Side-chain changes in a minibinder against the KH-like domain of Der

The target was the KH-like domain of the GTPase Der from Clostridium botulinum: KRVKTGVLNDVISQAIMMKEPPIVGTKRLKIYYVTQIGTKPPTFIFFVNDPACIHFSYQRYLENQLRENFDFQGTGIKSEFRERK

The starting design was a minibinder of 94 residues: SREDKLDAIAERFLNGEISQEEFLRLIRENGVRTKHQIGTFIIAQVDDLLWDGEKRKARRLKRKGRRLVREAFPDSPEWIDDFDDILEEFDEER

Structure prediction before any mutation:
Amino acid sequence: KRVKTGVLNDVISQAIMMKEPPIVGTKRLKIYYVTQIGTKPPTFIFFVNDPACIHFSYQRYLENQLRENFDFQGTGIKSEFRERK
Amino acid sequence: SREDKLDAIAERFLNGEISQEEFLRLIRENGVRTKHQIGTFIIAQVDDLLWDGEKRKARRLKRKGRRLVREAFPDSPEWIDDFDDILEEFDEER
Repeated sequence: KRVKTGVLNDVISQAIMMKEPPIVGTKRLKIYYVTQIGTKPPTFIFFVNDPACIHFSYQRYLENQLRENFDFQGTGIKSEFRERK
Repeated sequence: SREDKLDAIAERFLNGEISQEEFLRLIRENGVRTKHQIGTFIIAQVDDLLWDGEKRKARRLKRKGRRLVREAFPDSPEWIDDFDDILEEFDEER
């Protein structure tokens, strides 16, 4: 199942507004873009300021938001975090 | 819907029906206002065109988008480089 990138980014932006990423060390995660790169399984790339700022519980929160908003129930979701260069 | 309006605006821009200035004004009226929002919107529209197999339209919008961000945000060279890199990632993934 493929999700349109505009809708995907709207959902992620709302998810961030509902629950702000935690500070890890001295940095708070900033998510610049998200895109889907695969469908079997659904695979998403999050472009971020620093992948080291990803807290496992926040990654799970984002994946749960994707499952709820796009009906991926029972499907493994892969997420990758890449530094914006 | 807001999404439908934004899609129509992007199509008009892609087709040369509206200017860069009109494009920016129209998407602002629909909530796309900051440098980050504008870049994400253009990237999302290019990505969606590639998903739909519209390779010529995607290349044209990529070209127009690259010109737009360089003209609108000339003081942000690192951000522009990141914008370019993300667009190239889509080419490899599609």

The site on the target had two parts. One was a helix carrying T5, G6, V7, N9 and D10, preceded by a loop with the basic residues R2 and K4. The other was a set of strands presenting Y32, Y33, T35, I37, I45 and F47, with basic R82, R84 and K85 nearby. The binder laid helix 3 across both parts, helix 5 along the strands, and the start of helix 1 beside the target's helix. All structures and outcomes here were computed rather than measured, so every effect on binding is a prediction.

We began with R2->K + D48->Q, in binder helices 1 and 3, and the pair ranked far lower than the start. The binder's R2 had formed a salt bridge with target D10, while its D48 had paired with target R2, leaned on K4 and hydrogen-bonded to the backbone of T5. The variant could not be placed reliably on the target. Losing the acid at 48 was a plausible cause, but this step could not separate the two changes.

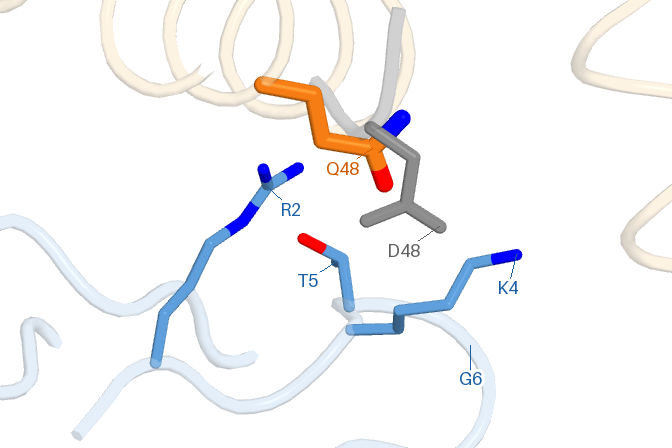
Binder change D48->Q beside target R2, K4 and T5, with the old side chain gray, the new one orange and target residues blue. In every panel, a dashed line is a polar contact in that particular model; the text follows the consensus of the predictions, so the two can differ.

Next came E93->I in helix 5, and the modelled interaction got stronger. The glutamate had rested against target I37, and isoleucine kept that contact while reaching F47. A nonpolar side chain probably suited this greasy patch better than a charge did. The variant became the best design so far.

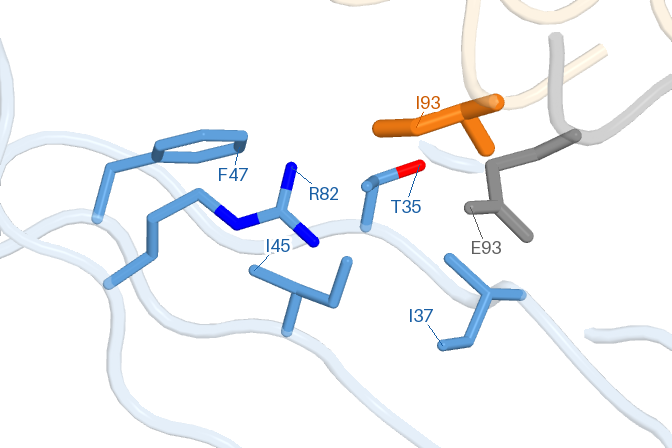
Binder change E93->I among target I37, I45 and F47.

On that background, I43->A in helix 3 ranked higher and was also kept. The isoleucine had by then no consistent contact with the target, and alanine only grazed target Y33, while binder F90 lost its contact with that ring. These contacts did not explain the gain.

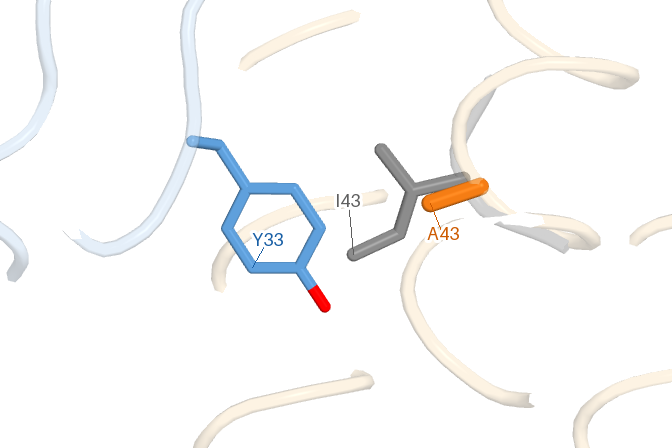
Binder change I43->A next to target Y33.

R94->K, at the binder's tail, ranked worse than the best design so far. Like arginine, lysine hydrogen-bonded to target T35 and the backbone of Q36. The differences lay elsewhere: salt bridges to target D10 and R82 disappeared, although contacts formed with Y33 and G38. The cost may therefore have been indirect.

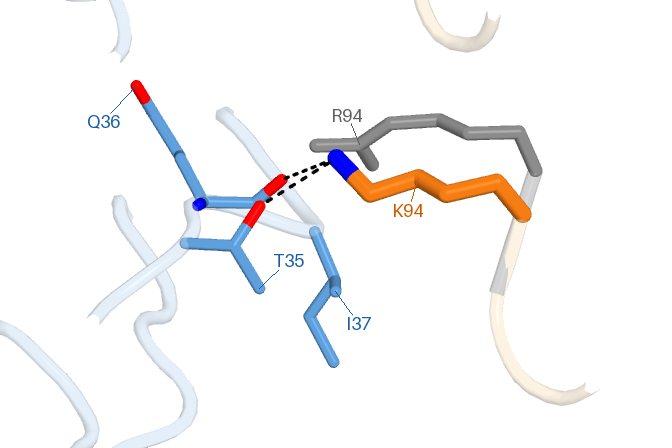
Binder change R94->K near target T35, Q36 and I37.

With D48->P + I86->L, in helices 3 and 5, the design was far inferior by the score. Binder D48 had held target R2, K4 and T5, and I86 had sat against target Y33, F47 and R84. No dependable arrangement of the complex emerged afterwards. Proline both removes the charge and tends to disrupt a helix, though the leucine may have contributed too.

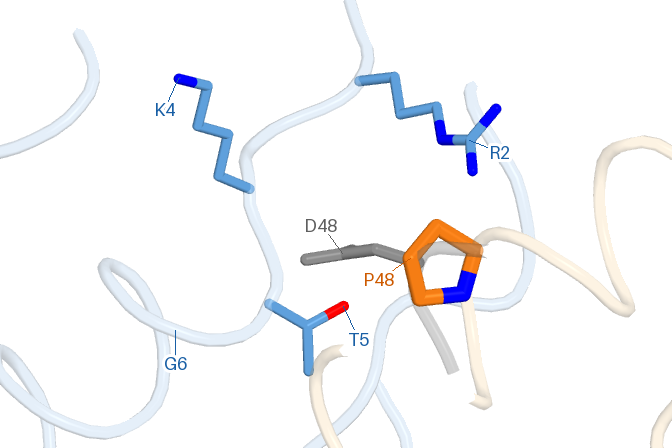
Binder change D48->P beside target R2, K4 and T5.

The modelled interaction got weaker with F83->S in helix 5. Phenylalanine had only brushed target Y33, and serine made no lasting contact. Binder T40 also came away from target N9, and I86 from target R84. Perhaps the large ring supported the binder's own packing and so positioned its neighbours.

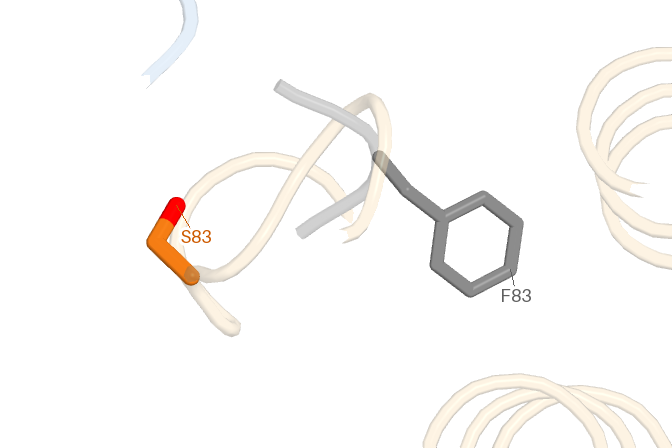
Binder change F83->S, with the old binder laid onto the new pose and no target residue close enough to draw.

D48->I, made on its own in helix 3, ranked far worse. Aspartate had supplied a salt bridge to target R2 and hydrogen bonds to both the side chain and backbone of T5. An isoleucine side chain can make none of these, and the model found no convincing placement for the binder. Here the loss could be traced to position 48 alone.

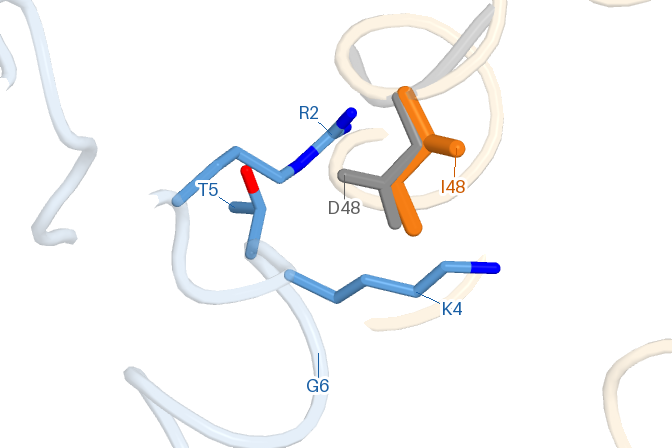
Binder change D48->I near target R2, K4 and T5, with the variant laid onto the earlier design's pose.

D85->E in helix 5 left the ranking about where it was. The longer acid settled against target K85, which aspartate had scarcely reached, while binder I93 lost touch with target I37. The added contact brought no net benefit, and D85 stayed.

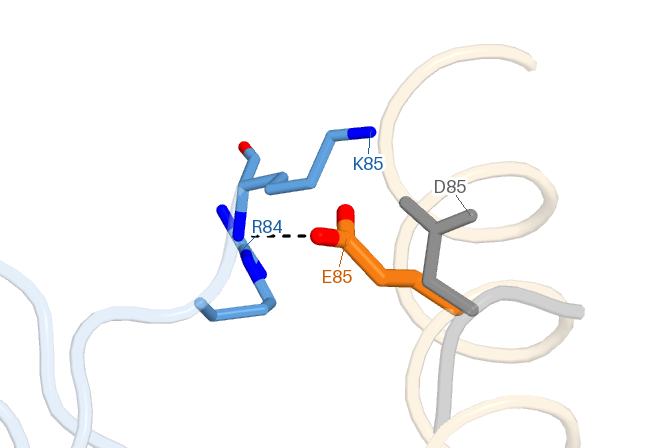
Binder change D85->E beside target R84 and K85.

I93->L, further along that helix, also ranked about level and was not kept. Leucine touched target I37 but gave up F47. This suggested that the earlier gain at 93 came from replacing a charge with a nonpolar group, more than from touching F47 in particular.

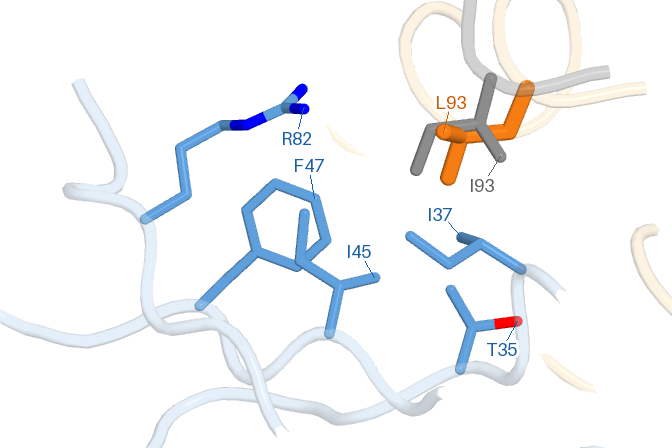
Binder change I93->L among target I37, I45 and F47.

After A44->H in helix 3, the modelled interaction was essentially unchanged. Alanine had touched target T5, and histidine extended to G6 and N9 as well. Meanwhile binder T40, a turn away, lost its contacts with target N9 and Y33. The gains and losses may have cancelled, and alanine remained.

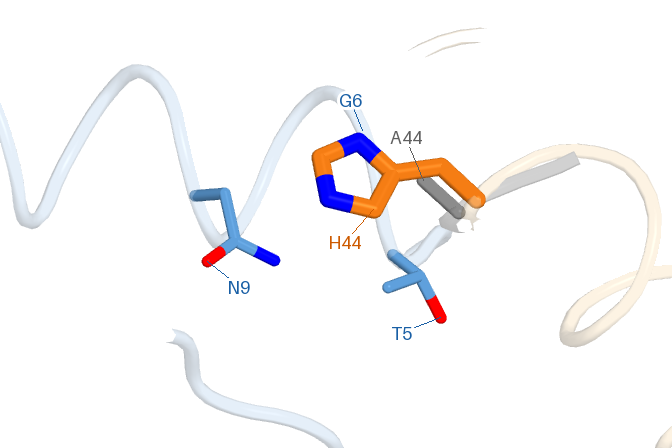
Binder change A44->H against target T5, G6 and N9.

E3->F in helix 1 ranked better and joined the best design so far. Glutamate had lain against target V7, whereas phenylalanine covered both V7 and D10. The ring offered more surface for packing, but the change also removed a negative charge from the neighbourhood of acidic D10. Either could have helped.

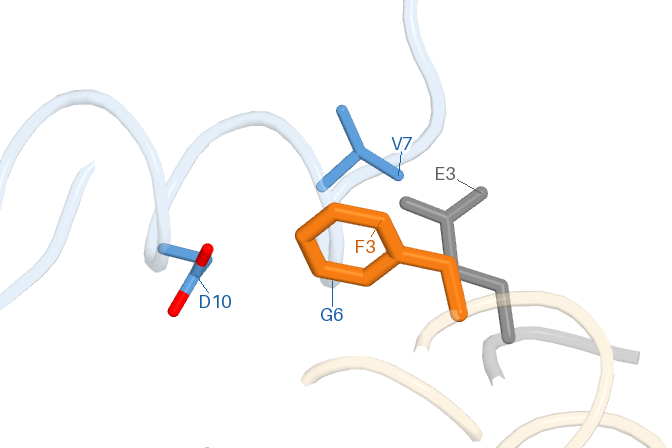
Binder change E3->F beside target G6, V7 and D10.

At the same position, F3->R ranked about equal to the phenylalanine design. Arginine lay along target G6 and V7, hydrogen-bonded to the G6 backbone and formed a salt bridge with D10, although binder D7 lost its bridge to target K4. An aromatic ring was thus apparently unnecessary: both residues reached D10 without bringing a negative charge. F3 was retained.

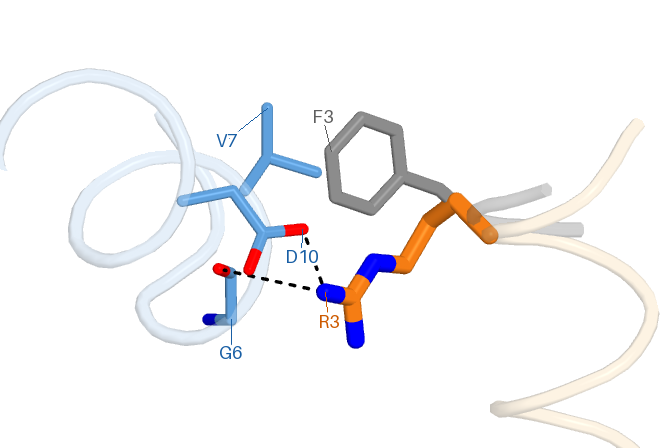
Binder change F3->R beside target G6, V7 and D10.

D47->Q in helix 3 made the modelled interaction much weaker. Aspartate had hydrogen-bonded to target T5 and T35, linking the two parts of the site. Glutamine kept T35 but left T5 for the backbone of Q36. The binder shifted, and its D7 and D48 lost contacts with target K4. The longer, neutral side chain probably fitted this junction poorly.

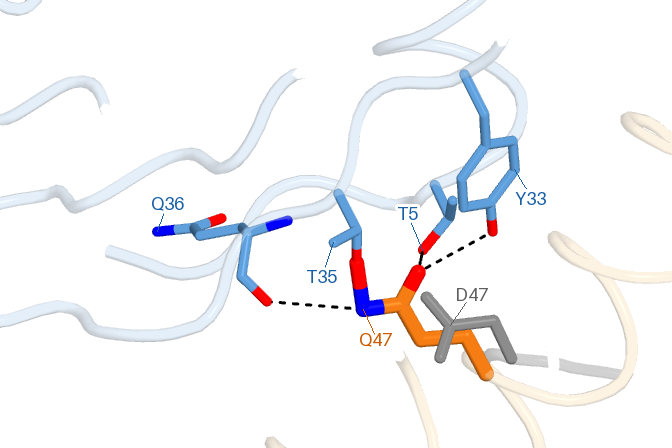
Binder change D47->Q among target T5, Y33, T35 and Q36.

One turn along, W51->N ranked far lower. Tryptophan had spanned target R2 and T39, while the small asparagine touched only R2. Binder D48 and D52 both lost their salt bridges to that arginine, which suggested that the broad ring had held it where the acids could reach it.

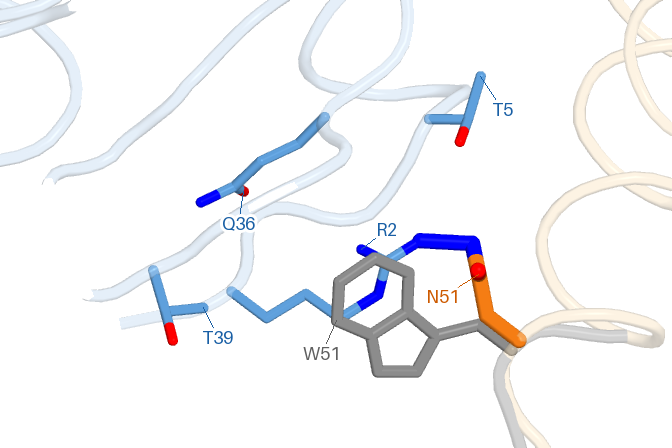
Binder change W51->N near target R2 and T39.

I86->Y in helix 5 was far inferior by the score. Tyrosine kept isoleucine's contact with target Y33 and added R84, but binder I93 came off target F47 and D48 packed less closely with target T5. The bulkier ring may have disturbed the fit across the interface, whatever it gained locally.

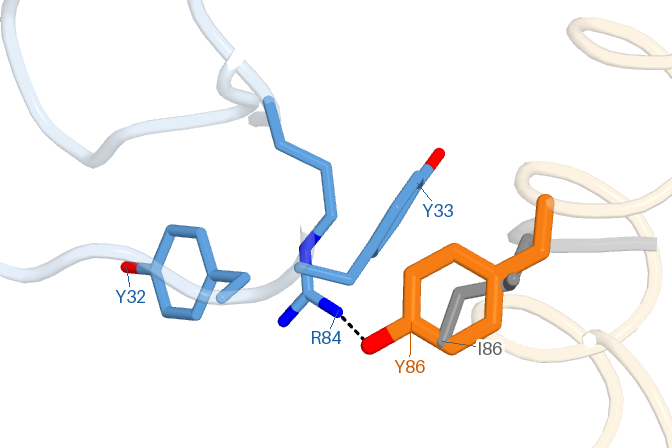
Binder change I86->Y beside target Y32, Y33 and R84.

The ranking hardly moved with I93->V in the same helix. At this stage isoleucine touched target F47, and valine touched I37 instead. As with leucine, the patch seemed indifferent to the exact shape of an aliphatic side chain. I93 stayed in place.

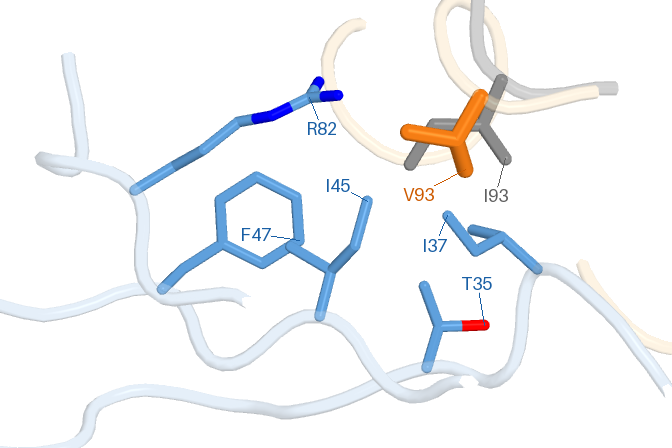
Binder change I93->V among target I37, I45 and F47.

D48->I + R94->L, in helix 3 and the tail, ranked far worse. These changes removed the polar groups that had bonded to target R2 and T5 in one place and T35 and Q36 in the other, and no trustworthy complex was predicted. Since D48->I had caused a similar loss alone, the step said little about leucine at 94.

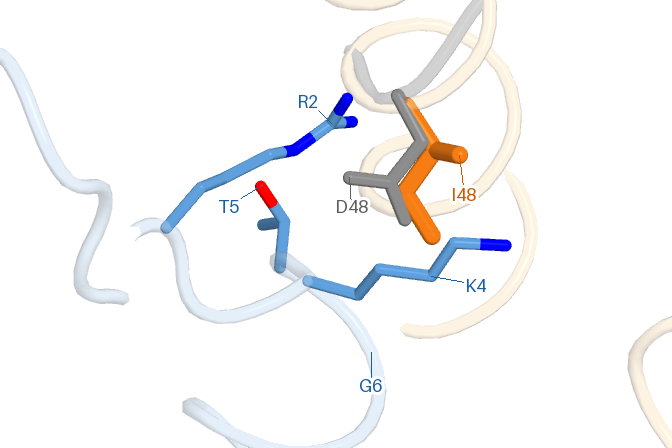
Binder change D48->I near target R2, K4 and T5, with this variant laid onto the earlier design's pose.

D82->L + E89->F, both in helix 5, ranked far higher and were carried forward. The binder's acids had formed salt bridges with target R84 and R82, respectively. Leucine now packed against target Y32 and R84, and phenylalanine against I45, F47 and R82. Binder D47 also traded its hydrogen bond to target T5 for one to Y33. Covering the strands with nonpolar groups appeared to be worth more than the salt bridges, though neither change was tested alone.

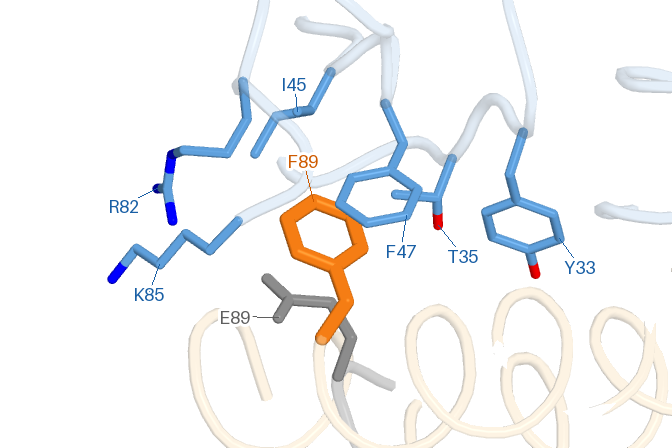
Binder change E89->F among target I45, F47 and R82.

That variant was the best overall. It carried E3->F + I43->A + D82->L + E89->F + E93->I, ranked far better than the start and had a confidently predicted interface.

Its sequence was: SRFDKLDAIAERFLNGEISQEEFLRLIRENGVRTKHQIGTFIAAQVDDLLWDGEKRKARRLKRKGRRLVREAFPDSPEWIDLFDDILEFFDEIR

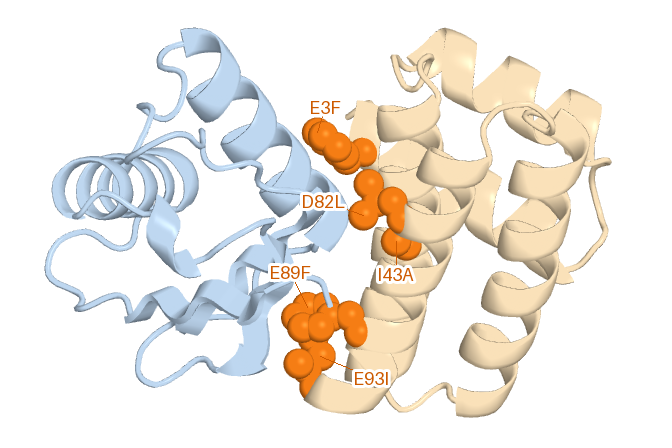
The whole final complex, with the target pale blue, the binder pale orange and side chains that differ from the start as orange spheres.

So what did this target want from a binder? Around its R2, T5 and T35, the predictions favored a precise anchor on helix 3: short acids at binder positions 47 and 48, and a broad tryptophan at 51, with D52 also pairing with target R2. Every variant that replaced D47, D48 or W51 ranked far lower. At the binder's tail, arginine at 94 was preferred to lysine.

Over the target's strands, the predictions favored a nonpolar face on helix 5: leucine at 82 together with phenylalanine at 89, isoleucine at 86, and isoleucine, leucine or valine at 93. Near target V7 and D10, binder position 3 did better with phenylalanine or arginine than with glutamate. Alanine was preferred to isoleucine at 43, while 44 and 85 tolerated the alternatives tried.

The things to avoid, by these predictions, were removing the anchoring acids, shrinking W51, putting a bulky tyrosine at 86, leaving glutamate at 3 or 93, and swapping F83 for a small polar residue, however little that ring touched the target.